User: The target is a DJ-1/PfpI family protein from Entomospira: MKYVAILLAEGFEEVEALLPCDFLRRAEIVTKLVSISEDLLVKGAHDITVQADMHLSEVQVADLLGVIVPGGMPGTKHLAENLAVIRLLNDAHAQGKIVGAICASPAIVMPKTNFFAEKTFTCTPSQRDLLADKKYYIEAPVVIDGKVITSRGPGTTAHFTHAIIQELKSKEIADALFTRALFHLEEC

The starting design is a 66-residue minibinder: MDEDDFPGDVRVTVREVDGELVYFASATFPGNPFSRVNLAVTKEQYEEVLRDKEKFRELYRERRRR

A model of the two together, with the target as the first chain:
Amino acid sequence: MKYVAILLAEGFEEVEALLPCDFLRRAEIVTKLVSISEDLLVKGAHDITVQADMHLSEVQVADLLGVIVPGGMPGTKHLAENLAVIRLLNDAHAQGKIVGAICASPAIVMPKTNFFAEKTFTCTPSQRDLLADKKYYIEAPVVIDGKVITSRGPGTTAHFTHAIIQELKSKEIADALFTRALFHLEEC
Amino acid sequence: MDEDDFPGDVRVTVREVDGELVYFASATFPGNPFSRVNLAVTKEQYEEVLRDKEKFRELYRERRRR
């Protein structure tokens, strides 16, 4: 059975992990919270502790529909420093899987991969100012380049999730789901 | 997602970044006003899309394979 993996490191941004998890599951997309540490209990940046569904070592890229890389501090630092995370992202992209990254992750985690250097992307404004190269930065709620989807922060997570569901299912399914959930997307 | 469902509002832009010209082609993700497909392109590709916005479809399909 194929699934979307959402990577959880200590200090992950709770909205950016849990909103996609909830809405992808509502869309009938199998979604797994994946701890990158030995502990399945992962504490978020705002002190919400979540039990992950599996450990990173259990992930098989062939079983993935996609990988979602949340933001959060220090969560993005921990993700960027984990070589197994970077290898997973490289392999997932090479096998044509969706890679989503949001908030600080497009600026901190994604540059460590072997595929992101020439992708257009967006990120949280505070990290934009720290970029070594702003050439491919786009100021927009969601930026899509190939199968890489990026977004800006907690306030754009719903837009980010909608784009992922649209990619994996359809626009019609994503729209109907958000309407049923009483979530009416607005420009942000 | 059906690859034949195609984005509207195809645009091309040029930005100067640190003395370098960088060319882009973009479109709305099909029917989605909040999400844009944005592709960095060569000057030649920029000019092709500028002349015929249907050329964006080929770029879009190619980038999904990479």
């Amino acid at each position: 059975m194929k699934y979307v993996a959402i990577l959880l490191a200590e200090g992950f941004e709770e909205v950016e992990a849990l909103l996609p998890c909830d809405f992808l599951r509502r869309a009938e997309i199998v979604t797994k919270l994946v701890s990158i540490s030995e502990d399945l209990l992962v504490k978020g940046a705002h002190d919400i502790t979540v039990q992950a569904d599996m450990h990173l070592s259990e992930v098989q890229v062939a079983d993935l529909l996609g990988v979602i890389v949340p933001g959060g501090m220090p969560g993005t630092k921990h993700l960027a420093e984990n070589l197994a995370v970077i290898r997973l992202l490289n392999d997932a992209h090479a096998q044509g899987k969706i890679v989503g990254a949001i908030c600080a992750s497009p600026a901190i985690v994604m540059p460590k991969t072997n595929f992101f250097a020439e992708k257009t992307f967006t990120c949280t404004p505070s990290q934009r100012d720290l970029l070594a190269d702003k050439k491919y930065y786009i100021e927009a709620p969601v930026v899509i380049d190939g199968k890489v989807i990026t977004s800006r922060g907690p306030g754009t997570t719903a837009h980010f999730t909608h784009a992922i569901i649209q990619e994996l299912k359809s626009k019609e399914i994503a729209d109907a789901l958000f309407t049923r959930a009483l979530f009416h997307l607005e420009e942000c | 997602m059906d690859e034949d469902d195609f984005p509207g509002d195809v645009r091309v832009t040029v930005r100067e970044v640190d003395g370098e010209l960088v060319y882009f082609a973009s479109a709305t993700f099909p029917g989605n006003p909040f999400s844009r497909v944005n592709l960095a392109v060569t000057k030649e590709q920029y000019e092709e899309v500028l002349r015929d916005k249907e050329k964006f479809r080929e770029l879009y399909r190619e980038r999904r394979r990479r």

Where does it sit?

Model: The binder's third strand pairs with the target strand running from V142 to D145. Its first two strands lie against the target loop from K134 to I138, the loop carrying binder F29 and F34 meets the helix bearing target H159, Q166 and E167, and its second helix reaches target D145 and G146. All structures and outcomes here are computed, with binding judged from modelled interfaces rather than measured.

User: What does V17L+R63K do?

Model: Binder V17 rests against target K135, and R63 forms a salt bridge with target D145. The pair is strongly disfavored by the calculation. The binder has no reliable placement, so its contacts cannot be read and neither mutation can be singled out.

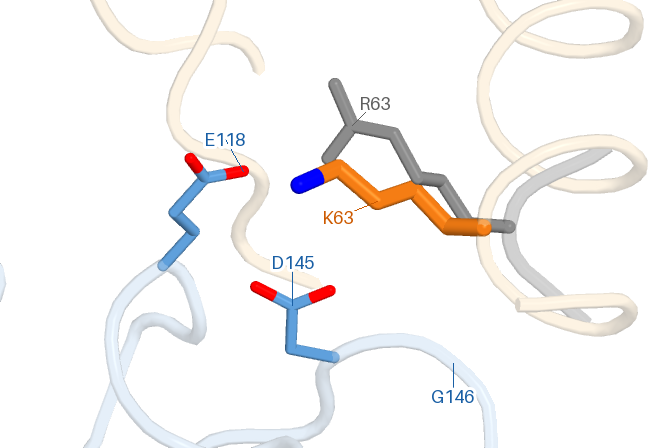
R63K near target E118, D145 and G146, with the old side chain gray, the new one orange and target residues blue. In every panel, a dashed line is a polar contact in that particular model; the text counts only contacts that most of the models share.

User: And N38Q, in the third strand?

Model: N38 lies against target T120 and I138, and its backbone hydrogen-bonds to T120 and I144. Predicted binding is essentially unchanged. Glutamine keeps all of this, probably because backbone bonds depend little on side-chain length. The starting design stays.

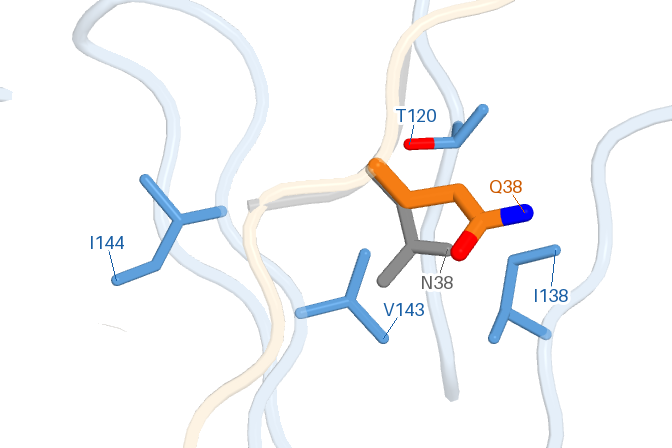
N38Q with target T120, I138, V143 and I144.

User: What about M1F+R64M?

Model: M1 touches target E167 and shares a backbone hydrogen bond with it. R64 forms a salt bridge with that glutamate and contacts target G146. This design comes out far behind in the prediction. F1 only grazes E167, while uncharged M64 lies against G146 and K147 without the salt bridge. Loosening the hold on E167 is a plausible cause, though either mutation could be responsible.

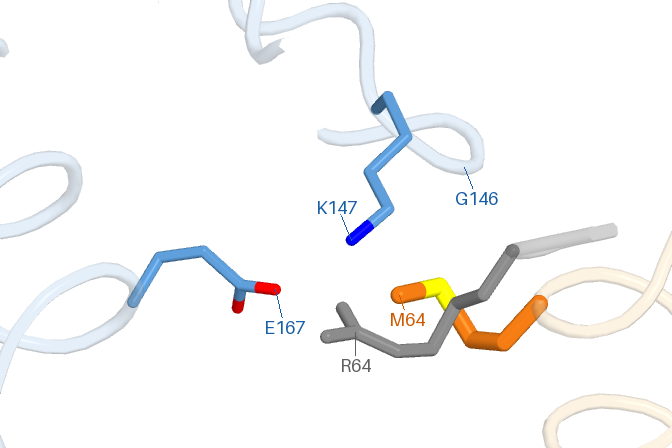
R64M with target G146, K147 and E167.

User: How does M1F+R64L compare with the start?

Model: It replaces the same partners of target E167. Predicted binding is sharply reduced. F1 has no lasting contact, and L64 keeps only G146. Hydrophobic side chains seem a poor substitute beside this acidic residue, but both designs contain M1F, so the cost of losing R64 is not isolated.

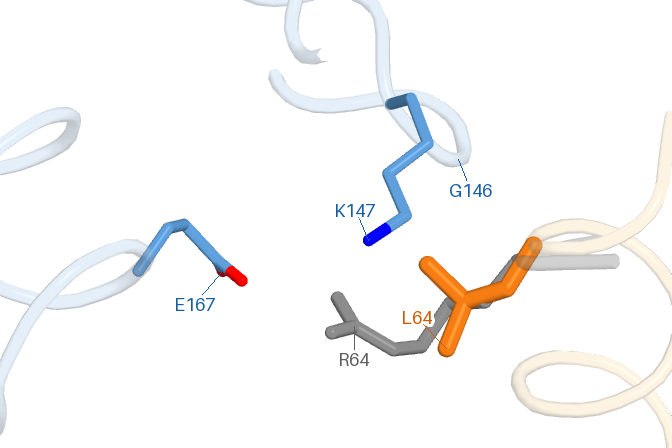
R64L with target G146, K147 and E167.

User: What happens with L39H?

Model: L39, in the third strand, sits against target D145. The mutation is predicted to boost binding, giving a new best design so far. H39 touches the same aspartate, and a polar ring likely suits a carboxylate better than leucine does. Elsewhere, binder F34 gains a backbone hydrogen bond with target V142, while F24 loses touch with target I138.

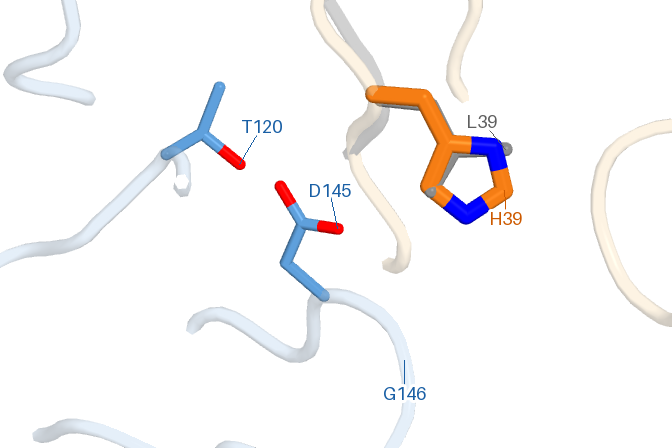
L39H with target T120, D145 and G146.

User: With H39 in place, what does F24M do?

Model: F24, in the second strand, contacts target T120 and Y136. The two designs are about level by the score. M24 keeps T120 but loses Y136, and binder N38 gains a hydrogen bond to T120, which may compensate. F24 is retained.

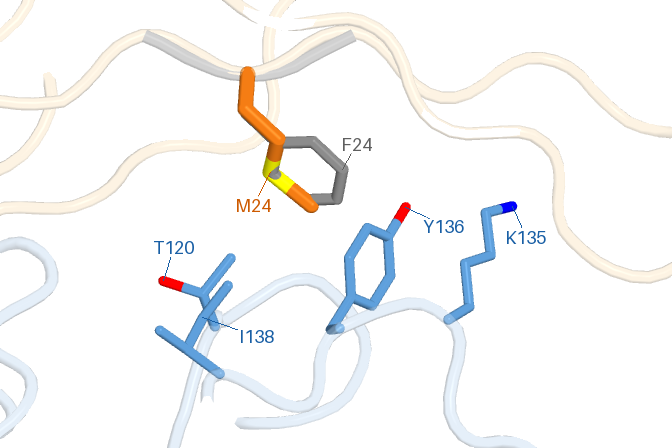
F24M with target T120, K135, Y136 and I138.

User: And D5E+S35A?

Model: D5 is in a loop with no consistent target contact, and S35, in the third strand, touches target V142. The pair is favored by the calculation, and both mutations carry forward. E5 still makes no lasting contact, and A35 stays against V142. A small nonpolar side chain may suit that valine better than a hydroxyl, but the gain belongs to the pair.

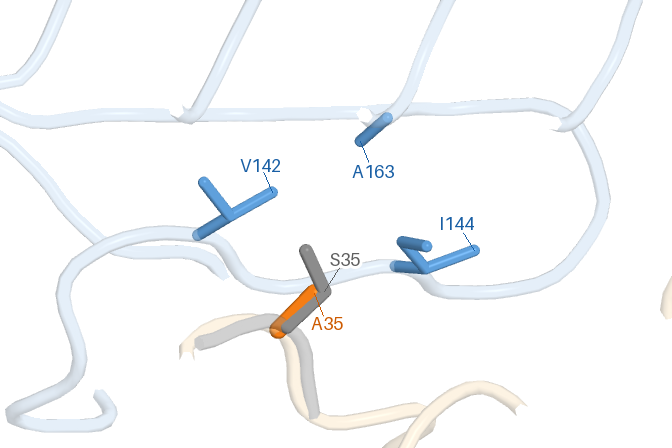
S35A with target V142, I144 and A163.

User: What does R15Y do in the first strand?

Model: R15 hydrogen-bonds to the backbone of target K135 and Y137. Tyrosine is inferior by the score. It finds no stable contact, probably because a rigid ring with a single hydroxyl cannot copy the way arginine's long side chain donates hydrogen bonds to backbone carbonyls.

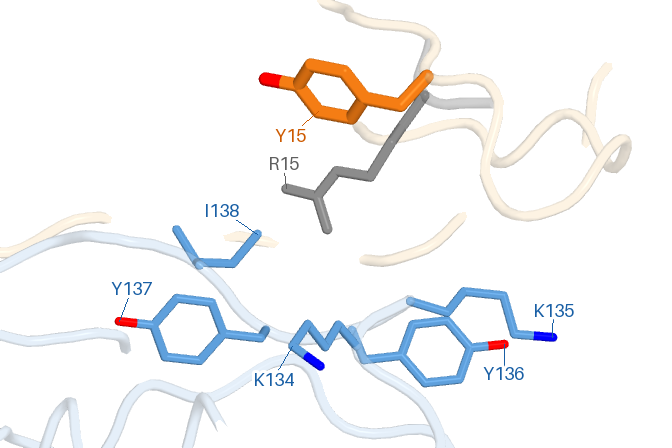
R15Y with target K134, K135, Y136, Y137 and I138.

User: How about F34H?

Model: This loop residue nestles against target P141, H159 and L185, with its backbone bonded to V142. The prediction barely moves. H34 preserves those contacts, adds E186 and hydrogen-bonds to the backbone of L185. Either flat ring appears to fit, with the new bond perhaps offsetting weaker hydrophobic contact. F34 stays.

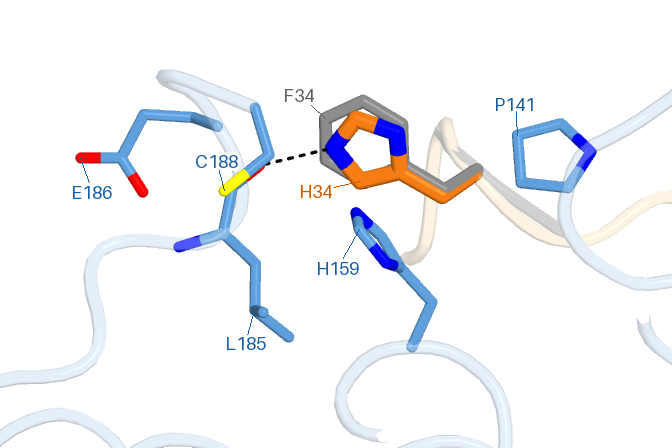
F34H with target P141, H159, L185, E186 and C188.

User: What if H39L restores the leucine?

Model: H39 lies against target D145. The reversal is predicted to diminish binding. Leucine still touches D145, but this agrees with the earlier comparison and supports the inference that the aspartate prefers a polar neighbor.

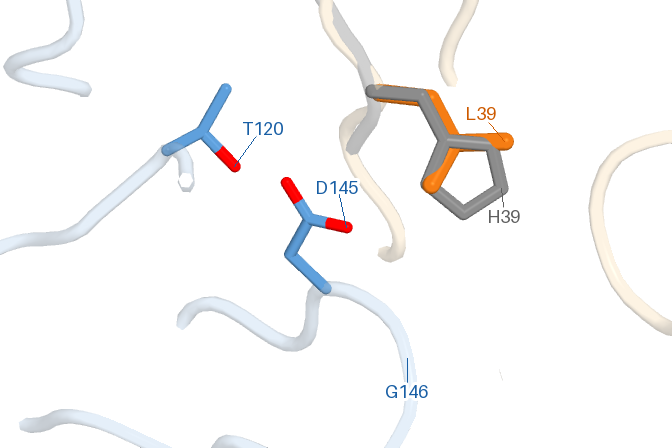
H39L with target T120, D145 and G146.

User: What comes of N32S?

Model: From its loop, N32 hydrogen-bonds to target H162 and Q166. Predicted binding is about the same. The shorter serine keeps only the bond to Q166, suggesting that the one to H162 adds little. N32 remains.

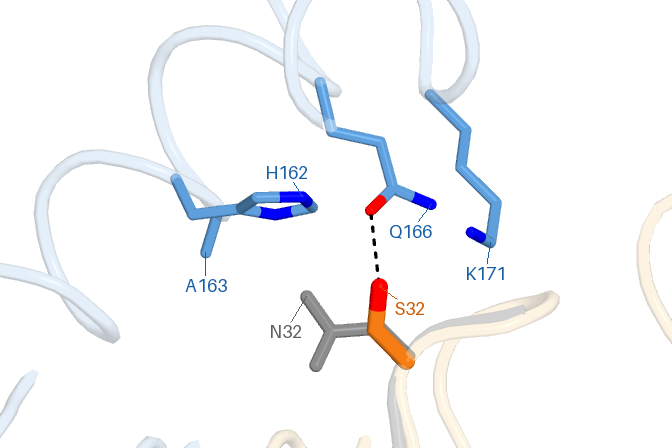
N32S with target H162, A163, Q166 and K171.

User: And H39A+R64Q together?

Model: H39 contacts target D145. R64 bridges to target E167 and lies against G146 and K147, close to the lysine's positive charge. The design is far inferior by the score. A39 hardly reaches T120 or D145, and Q64 keeps only G146. Any relief of repulsion from K147 seems outweighed by the lost contacts with the acidic residues, though the mutations' shares cannot be separated.

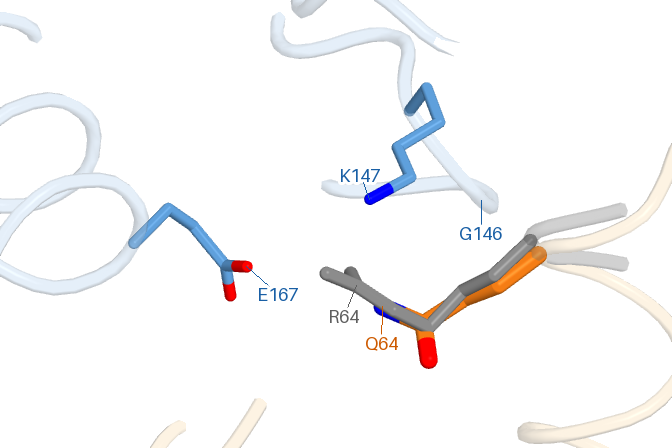
R64Q with target G146, K147 and E167.

User: What does P30K do?

Model: P30, in a loop, hydrogen-bonds to target Q166 through its backbone. Lysine comes out ahead in the prediction and joins the best design so far. It keeps that bond, while binder F29 gains a backbone bond to Q166 and R63 bonds to the backbone of target E118. The lysine side chain has no clear partner, so the benefit may come from how the loop settles.

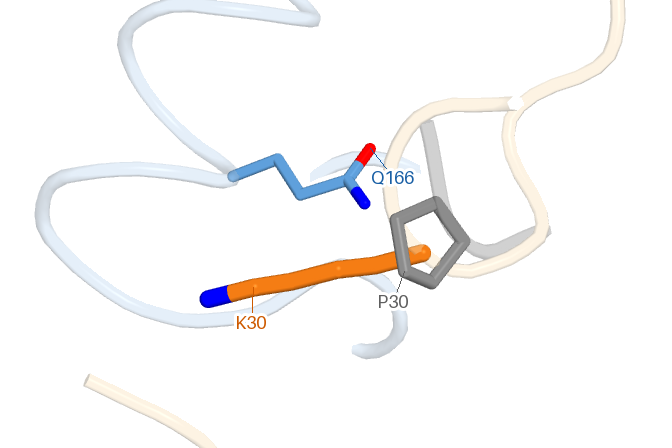
P30K with target Q166.

User: And K30T at the same position?

Model: K30's contact is that backbone bond to target Q166. Threonine is disfavored by the calculation. The bond persists, and binder F29 even adds contact with target A163, so the contacts do not explain the drop. Threonine's branching, like proline's ring, may restrict the loop more than lysine does.

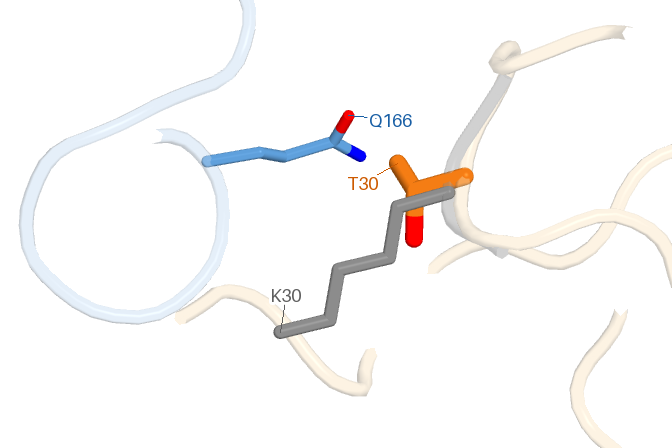
K30T with target Q166.

User: How does R15V fare?

Model: In the best design so far, R15 bonds to the backbone of target K134, K135 and Y137. Predicted binding is reduced. Valine generally suits a strand, but here it has no persistent target contact, presumably because it is short and its side chain cannot hydrogen-bond.

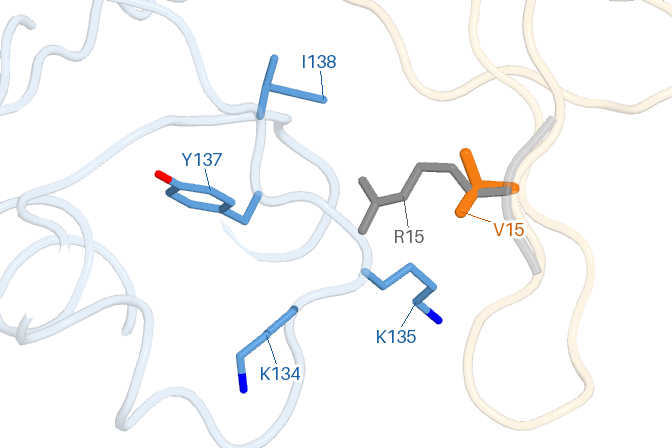
R15V with target K134, K135, Y137 and I138.

User: What about R66S at the binder's C-terminus?

Model: R66 hydrogen-bonds to target K119 through its backbone. The calculation has no real preference. S66 loses that bond and just brushes target H93, which suggests the tail contributes little. R66 is kept.

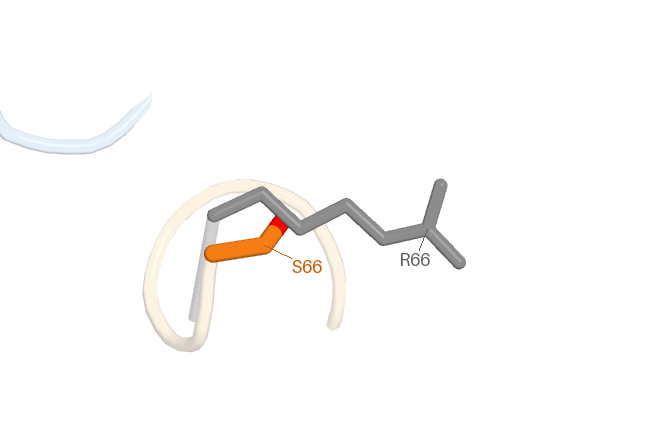
R66S, with no target residue close enough to be drawn.

User: What is the effect of R15N+V17A?

Model: R15 bonds to the backbone of the target loop at K134, K135 and Y137, and V17 leans on K135. The pair comes out behind in the prediction. A17 still touches K135, but N15 makes no dependable contact. Asparagine is polar yet probably too short, which fits the other replacements of R15, although V17A may contribute.

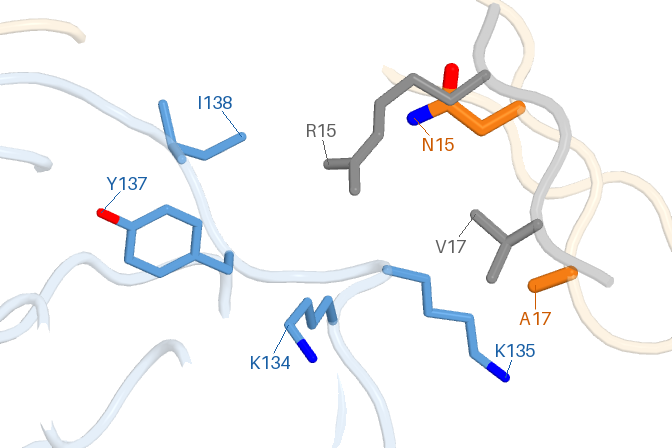
R15N+V17A with target K134, K135, Y137 and I138.

User: And A35T?

Model: A35 sits against target V142. Threonine is predicted to diminish binding. It touches both V142 and I144, and binder K30 and H39 gain hydrogen bonds to target K171 and D145. However, binder E20 loses its salt bridge with target K135, and F29 loses its bond to Q166 and its contact with E167. The bulkier, polar side chain may shift the binder at the expense of these outer contacts.

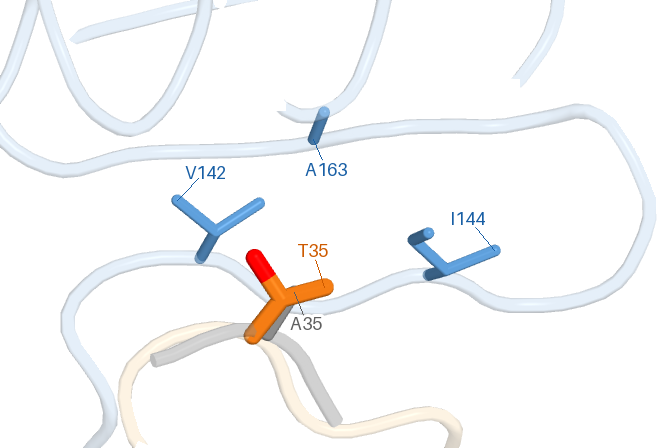
A35T with target V142, I144 and A163.

User: Which design is best overall?

Model: The one carrying D5E+P30K+S35A+L39H, which is far superior to the start by the score and has a confidently modelled interface: MDEDEFPGDVRVTVREVDGELVYFASATFKGNPFARVNHAVTKEQYEEVLRDKEKFRELYRERRRR

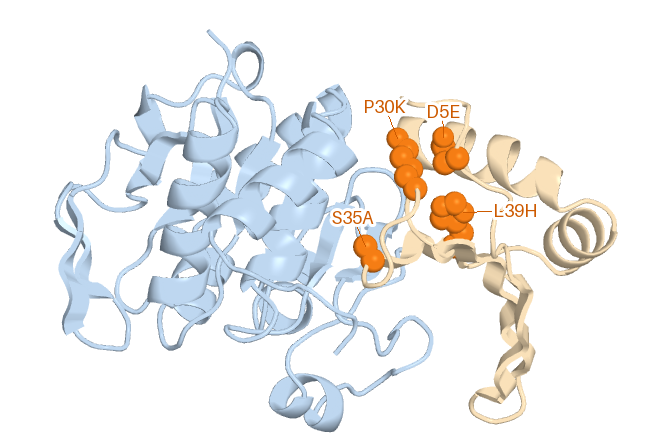
The whole final complex, with the target pale blue, the binder pale orange and side chains that differ from the start as orange spheres.

User: So what does this target want from a binder?

Model: The modelled interface centers on backbone pairing of binder F34, R36 and N38 with target V142 and I144, flanked by F29 against target I144, Q166 and E167. Along that strand, the predictions favor small, nonpolar alanine over threonine at binder position 35, and polar histidine over leucine at 39, facing target D145.

At the edges, they favor arginine at 15, long enough to hydrogen-bond to the target backbone from K134 to Y137, and lysine over proline or threonine at 30, beside target Q166. They also support keeping the salt bridges from binder R63 to target D145 and from R64 to E167, though these arginines change only alongside other mutations.

There is more freedom elsewhere: position 34 accepts phenylalanine or histidine, and F24M, N32S, N38Q and R66S are each about neutral. The predictions argue against shortening R15 or making it aromatic, adding a branched side chain at 35, and stripping polar partners from target D145 and E167.